# Mutating an antibody Fv against YhcF

The target was YhcF, a GntR-family DNA-binding transcriptional regulator from Cellulomonas sp. SLBN-39.

Target sequence: MPVYEQIRGQVAGLVQIGVLRGGERLPSVRALASDLGVAVNTVARAYQELQAGGYVVTSRRGGTQVVGSPPTHDLGPVREAAAVLARRARDLGVDADSVHAFVAEAIRLEEAADGS

Starting Fv, with heavy (HC) and light (LC) chains each numbered sequentially: VH: QVQLQESGPGLVKPSETLSLTCTVSGGSITNEDDSWGWIRQPPGKGLEWIGSIYYDGEAYYNPSLKSRVTISVDTSKNQFSLKMNSMTAADTAVYYCARRSLLRLNIPLGVTVDAFAYWGQGTLVTVSS VL: QSALTQPPSVSGAPGQRVAISCTGSSANTELSYPVHWYQQLPRTAPKLLIYGSSNRPSGVPDRFSGSQSGTSASLVITGLQPEDEADYFCQSELDFDGVQVFGTGTKVTVL

All structures and binding effects described here were computed, not measured.

## CDR-H3 and the light-chain loops

With HC D114P and LC S53K, the Fv was predicted to bind far less readily than the starting design. HC D114 in CDR-H3 had formed a salt bridge with target R25, while LC S53 in CDR-L2 had grazed target R21. Proline removes that charge and constrains the backbone, but the mutant could not be placed reliably, so the cause stayed uncertain.

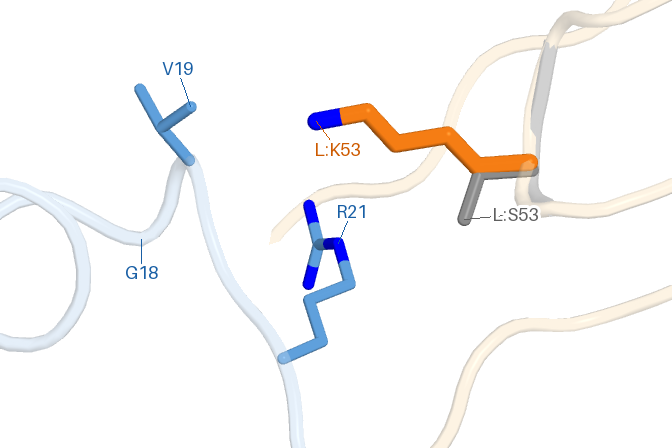
LC S53K laid onto the earlier pose near target G18, V19 and R21, with the old side chain gray, the new one orange and target residues blue. Throughout, dashed lines are the polar contacts of just the one model drawn; the discussion ignores those that don't recur across predictions.

Against the running best, LC Y33F with LC P34S came out stronger in prediction, and both CDR-L1 mutations were kept. Phenylalanine lay against target G22, G23 and G68, as tyrosine had. Serine traded proline's packing on target R21 and E24 for a hydrogen bond to E24 and a backbone pairing with G22, plausibly using the amide hydrogen that proline lacks.

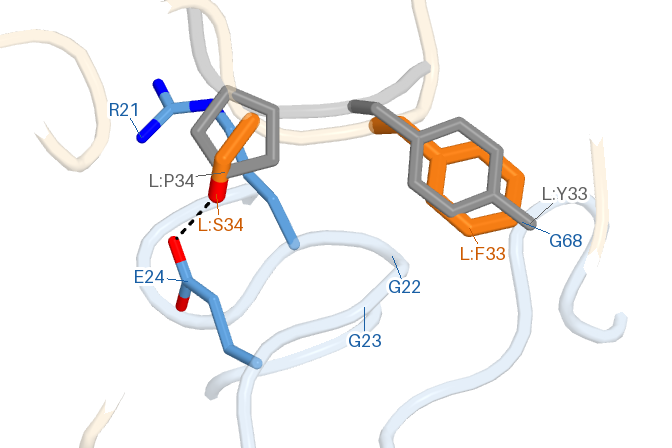
LC Y33F and P34S with target R21, G22, G23, E24 and G68.

HC E32Y, HC D33Q and LC S53Y yielded a mutant expected to grip far less firmly than the running best. The CDR-H1 acids had only brushed target R61 and R25, respectively, and LC S53 had hydrogen-bonded to target R21. Lost negative charge or added bulk could have mattered, but there was no dependable pose to check.

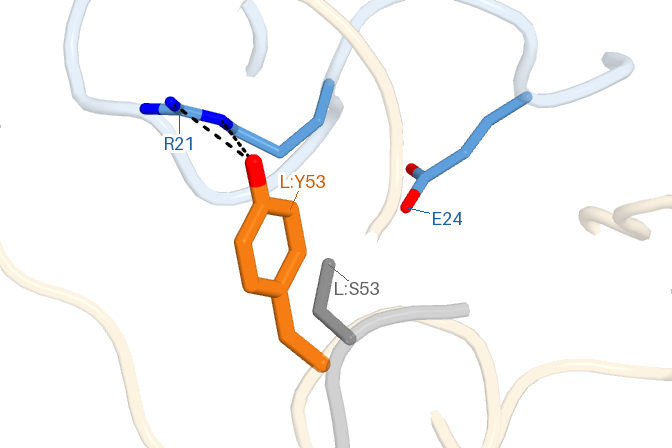
LC S53Y with target R21 and E24.

In the HC L105E, LC G52L mutant, computed binding was much weaker than in the running best. HC L105 had rested on target E24, which LC G52 just reached. The new arrangement was unresolved, though an acid beside E24 might repel it and a leucine might crowd it.

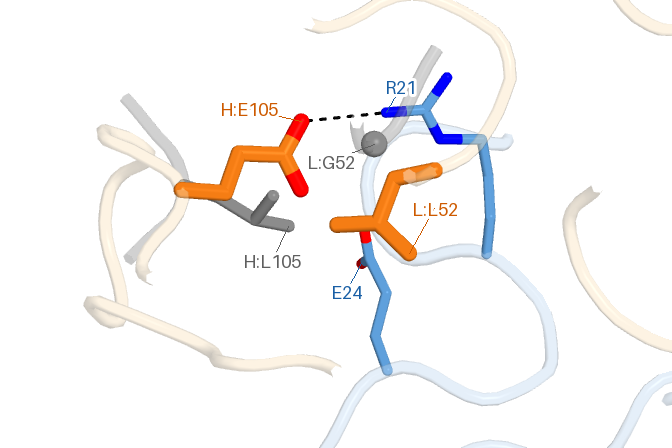
HC L105E and LC G52L with target R21 and E24.

## CDR-H2, CDR-L3 and neighboring loops

Together, HC D56R, HC T112K and LC F96L seemed to hurt predicted binding. Arginine gave up the salt bridges from HC D56 to target R60 and R61, and leucine lost most of LC F96's packing on target V57, Q65 and V67. HC K112 preserved the backbone pairing with target R25. Charge reversal beside two arginines was a plausible cause, though not isolated.

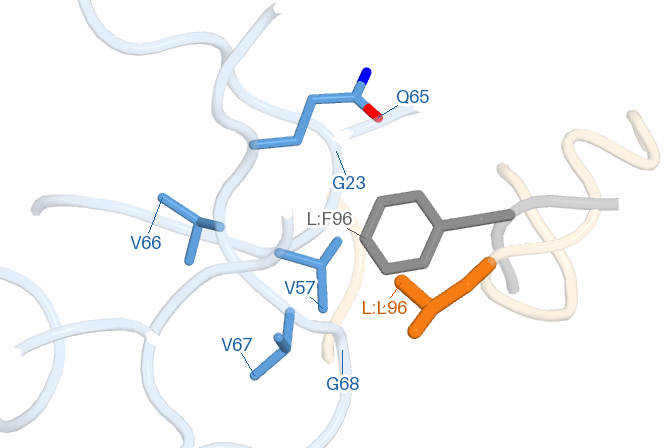
LC F96L with target V57, Q65, V67 and nearby residues.

For the mutant carrying HC L109M and LC F96D, modelled association was favored over the running best, and both were carried forward. HC L109 had skimmed a hydrophobic patch, whereas the longer, flexible methionine settled against target V11, P27 and L32. Aspartate exchanged the LC F96 packing for a hydrogen bond to the target G68 backbone, so the ring appeared dispensable.

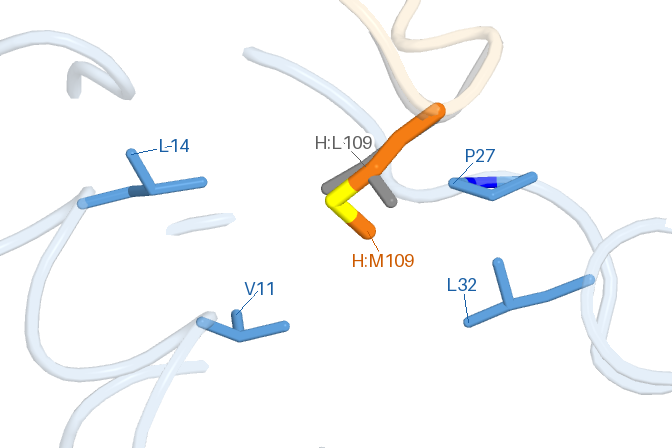
HC L109M with target V11, L14, P27 and L32.

With HC D56Q and LC F33N, the Fv was predicted to bind much less readily. Glutamine lost the salt bridge to target R61, and asparagine reached only G22 of the target glycines the ring had covered. Hydrogen bonds from LC S53 and LC D96 also disappeared, suggesting wider loosening.

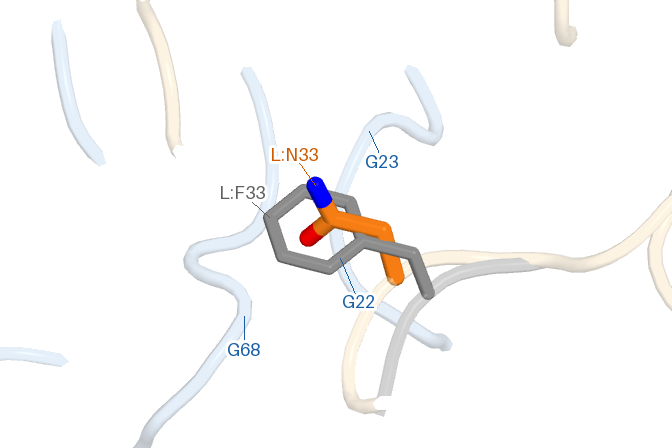
LC F33N with target G22, G23 and G68.

Set against the running best, HC D33Q, HC Y54Q and LC S32H gave weaker computed binding. HC Q54 still leaned on target R61, HC Q33 gained a backbone hydrogen bond to it, and LC H32 kept serine's contacts with target G22 and G68. Target R61 switched its salt bridge from HC D56 to HC D114. These contacts did not clearly explain the decline.

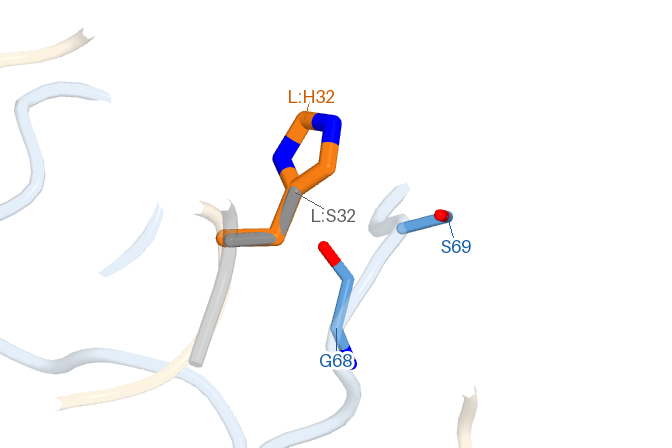
LC S32H with target G68 and S69.

## Around target R21, R60 and R61

HC E58S and LC S53W produced a mutant modelled to hold on far less firmly than the running best. Serine lost glutamate's salt bridges to target R60 and R61, while tryptophan replaced a hydrogen bond to target R21 with packing. Contacts from HC V113, LC S32 and LC Q68 went too, perhaps displaced by the bulky ring.

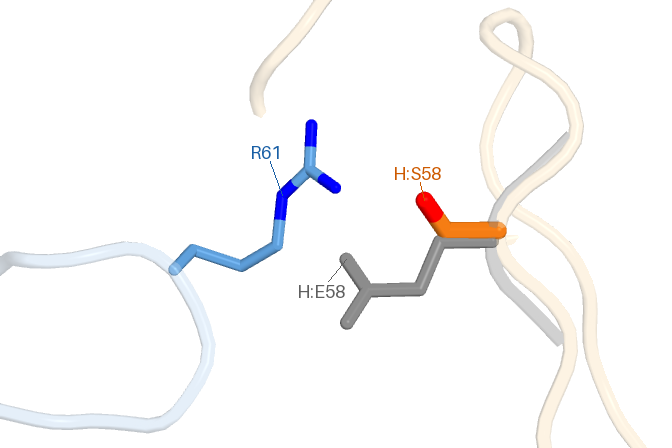
HC E58S near target R61, with the old binder laid onto the new pose.

In the HC E58D, LC S32T, LC S53K mutant, predicted binding was stronger than in the running best, and all three were retained. The shorter acid still bridged target R60 and R61, and threonine preserved the contacts with target G22 and G68. Lysine lay along target R21, hydrogen-bonded to the V19 backbone and formed a salt bridge with E24. New backbone hydrogen bonds came from HC A59, LC L31 and LC G70, while that from LC Q68 was lost. Lysine's fit here suggested that HC D114P had been the first mutant's liability, although the backgrounds differed.

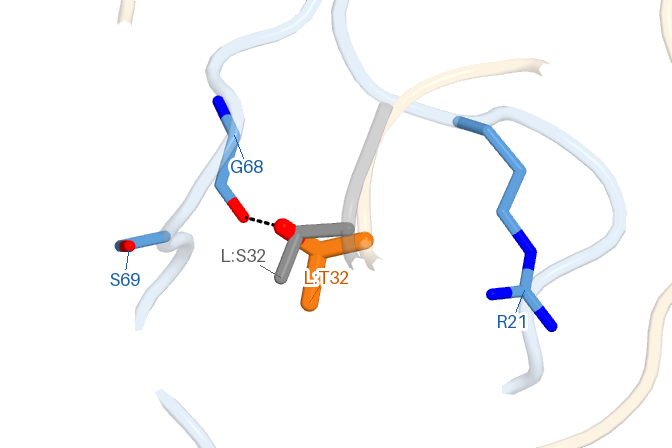
LC S32T with target R21, G68 and S69.

HC D56E with HC G110K appeared to hurt computed binding badly. Glutamate kept the salt bridge to target R61, and lysine, where glycine had made little contact, packed against target P27 and paired with D35. However, HC M109 left target V11, and HC A59 and LC G70 lost their backbone hydrogen bonds. Accommodating the longer side chains may have cost more than the new pair returned.

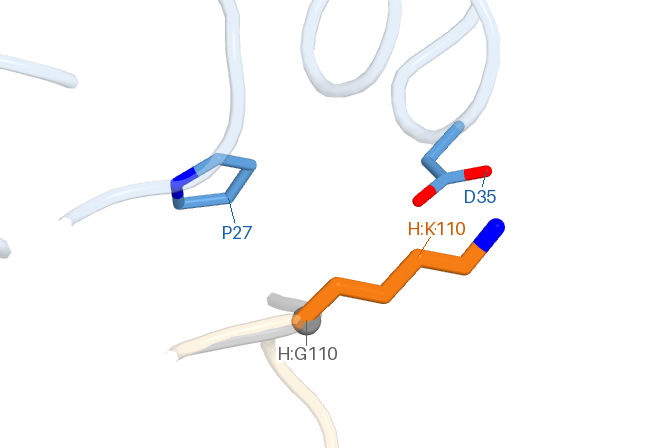
HC G110K with target P27 and D35.

## Along the target strand at G23 to R25

For the mutant carrying HC V113W and LC E30D, predicted association was strongly disfavored relative to the running best. HC V113 had sat against target E24, whereas LC E30 had no persistent contact. Crowding by tryptophan seemed the likelier cause, but no trustworthy pose emerged.

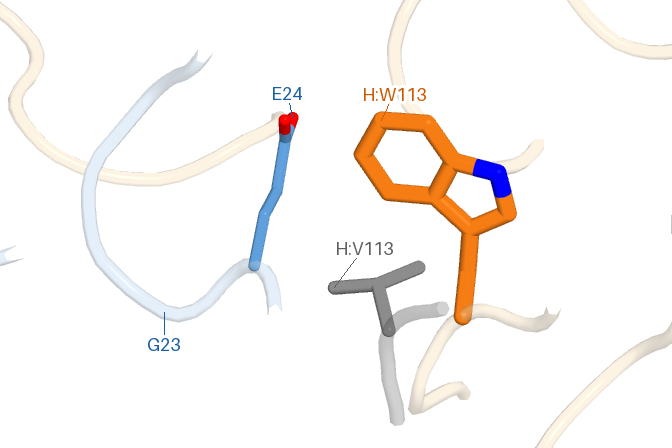
HC V113W laid onto the earlier pose near target G23 and E24.

With HC D114Y and LC F33L, the Fv was expected to bind far less readily. Tyrosine touched target R25 but could not replace the salt bridge, and leucine retained target G22 and G68 while losing G23. A flat ring probably covered those glycines better than a branched chain.

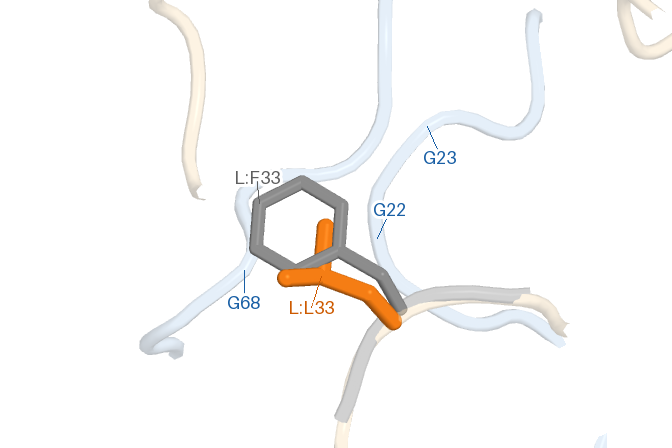
LC F33L with target G22, G23 and G68.

Compared with the running best, HC T112D plus HC D114R was computed to be weaker. The backbone pairing of HC position 112 with target R25 survived, but HC R114 put a positive charge beside that arginine in place of a salt bridge, presumably repelling it.

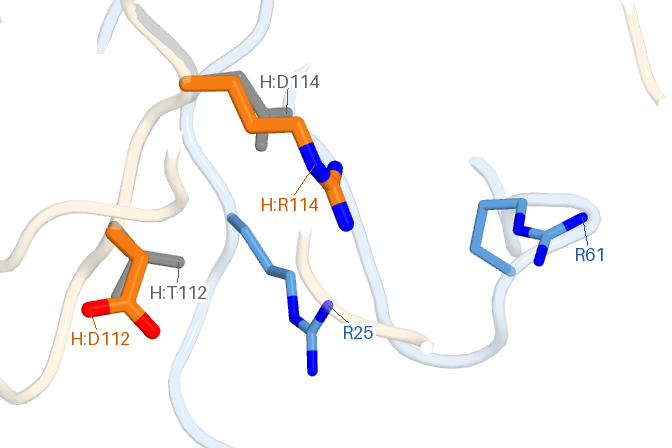
HC T112D and D114R near target R25 and R61, with the old binder laid onto the new pose.

HC Y60L and HC L102M yielded a mutant predicted to grip about as firmly as the running best, and it was not adopted. Methionine packed against target R25 as leucine had. Target R60 lost its contacts with HC positions 58, 59 and 60, so these were either modest contributors or offset by the methionine.

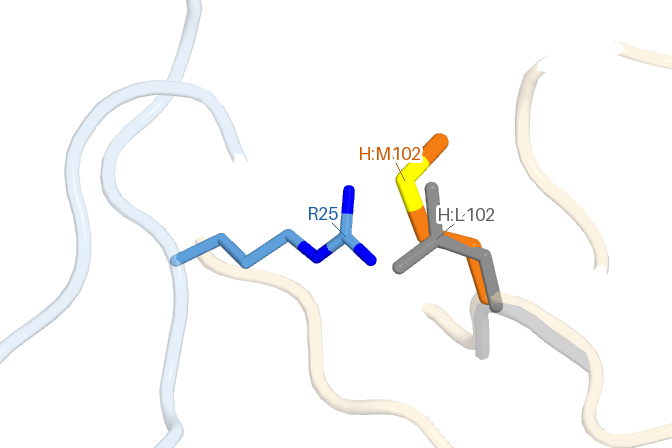
HC L102M with target R25.

In the HC L102W, HC D114E mutant, modelled binding was about as strong as in the running best, which again stayed in place. Glutamate did not hold the salt bridge to target R25, but tryptophan covered both R25 and target Q65, and HC T112 gained a hydrogen bond to R25. Those gains may have compensated.

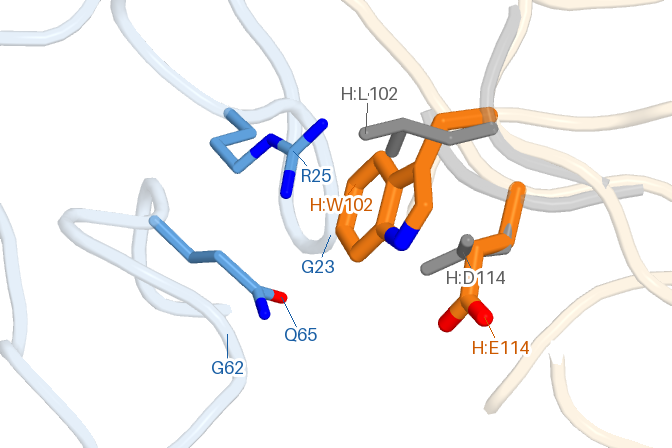
HC L102W and D114E near target R25 and Q65, with the old binder laid onto the new pose.

LC E30V, F33G and S34T together seemed to hurt predicted binding. LC position 30 remained without a lasting contact, and threonine reproduced serine's interactions with target G22 and E24. The likeliest loss was the ring over target G22, G23 and G68, which glycine could not replace.

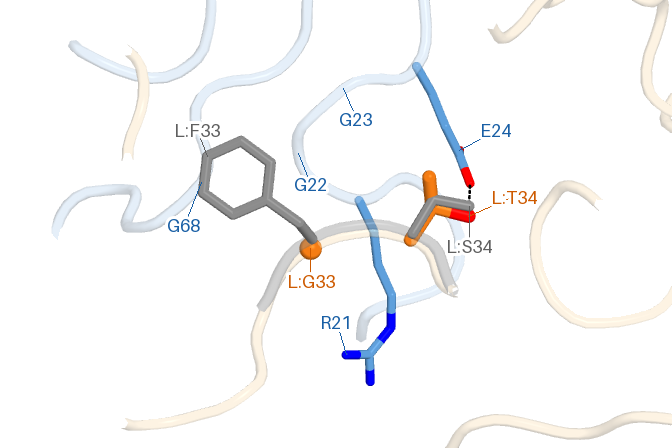
LC S34T and F33G with target R21, G22, G23, E24 and G68.

## The whole interface

The overall best carried HC E58D and L109M with LC S32T, Y33F, P34S, S53K and F96D. It was predicted to bind far better than the start, with a confidently modelled interface.

Final sequence: VH: QVQLQESGPGLVKPSETLSLTCTVSGGSITNEDDSWGWIRQPPGKGLEWIGSIYYDGDAYYNPSLKSRVTISVDTSKNQFSLKMNSMTAADTAVYYCARRSLLRLNIPMGVTVDAFAYWGQGTLVTVSS VL: QSALTQPPSVSGAPGQRVAISCTGSSANTELTFSVHWYQQLPRTAPKLLIYGKSNRPSGVPDRFSGSQSGTSASLVITGLQPEDEADYFCQSELDDDGVQVFGTGTKVTVL

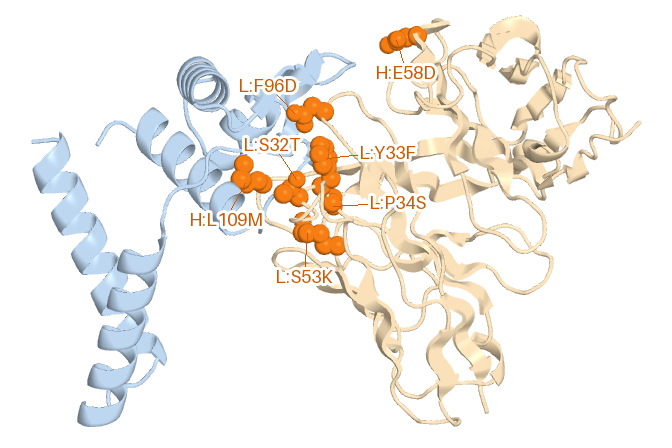
The final complex, with the target pale blue, the binder pale orange and side chains that differ from the start as orange spheres.

Because mutations always came in groups, the preferences of single positions remained inferences. On the heavy chain, the predictions favored aspartates at HC 56, 58 and 114, facing target R61, R60 and R25, and methionine at HC 109 for the patch of target V11, P27 and L32. HC 112 paired with target R25 through its backbone, and HC 102 accepted several hydrophobic side chains.

On the light chain, they favored an aromatic ring at LC 33 over the target glycines, with small hydroxyl residues at LC 32 and 34 whose backbones paired with target G22. Lysine suited LC 53, reaching target E24, and aspartate suited LC 96, beside the target G68 backbone.

The predictions argued against neutralizing or reversing those HC acids, removing the LC 33 ring, putting an acid at HC 105, or adding bulk at HC 110, HC 113 or LC 52. Aromatics at LC 53 also appeared only in mutants predicted to bind much more weakly.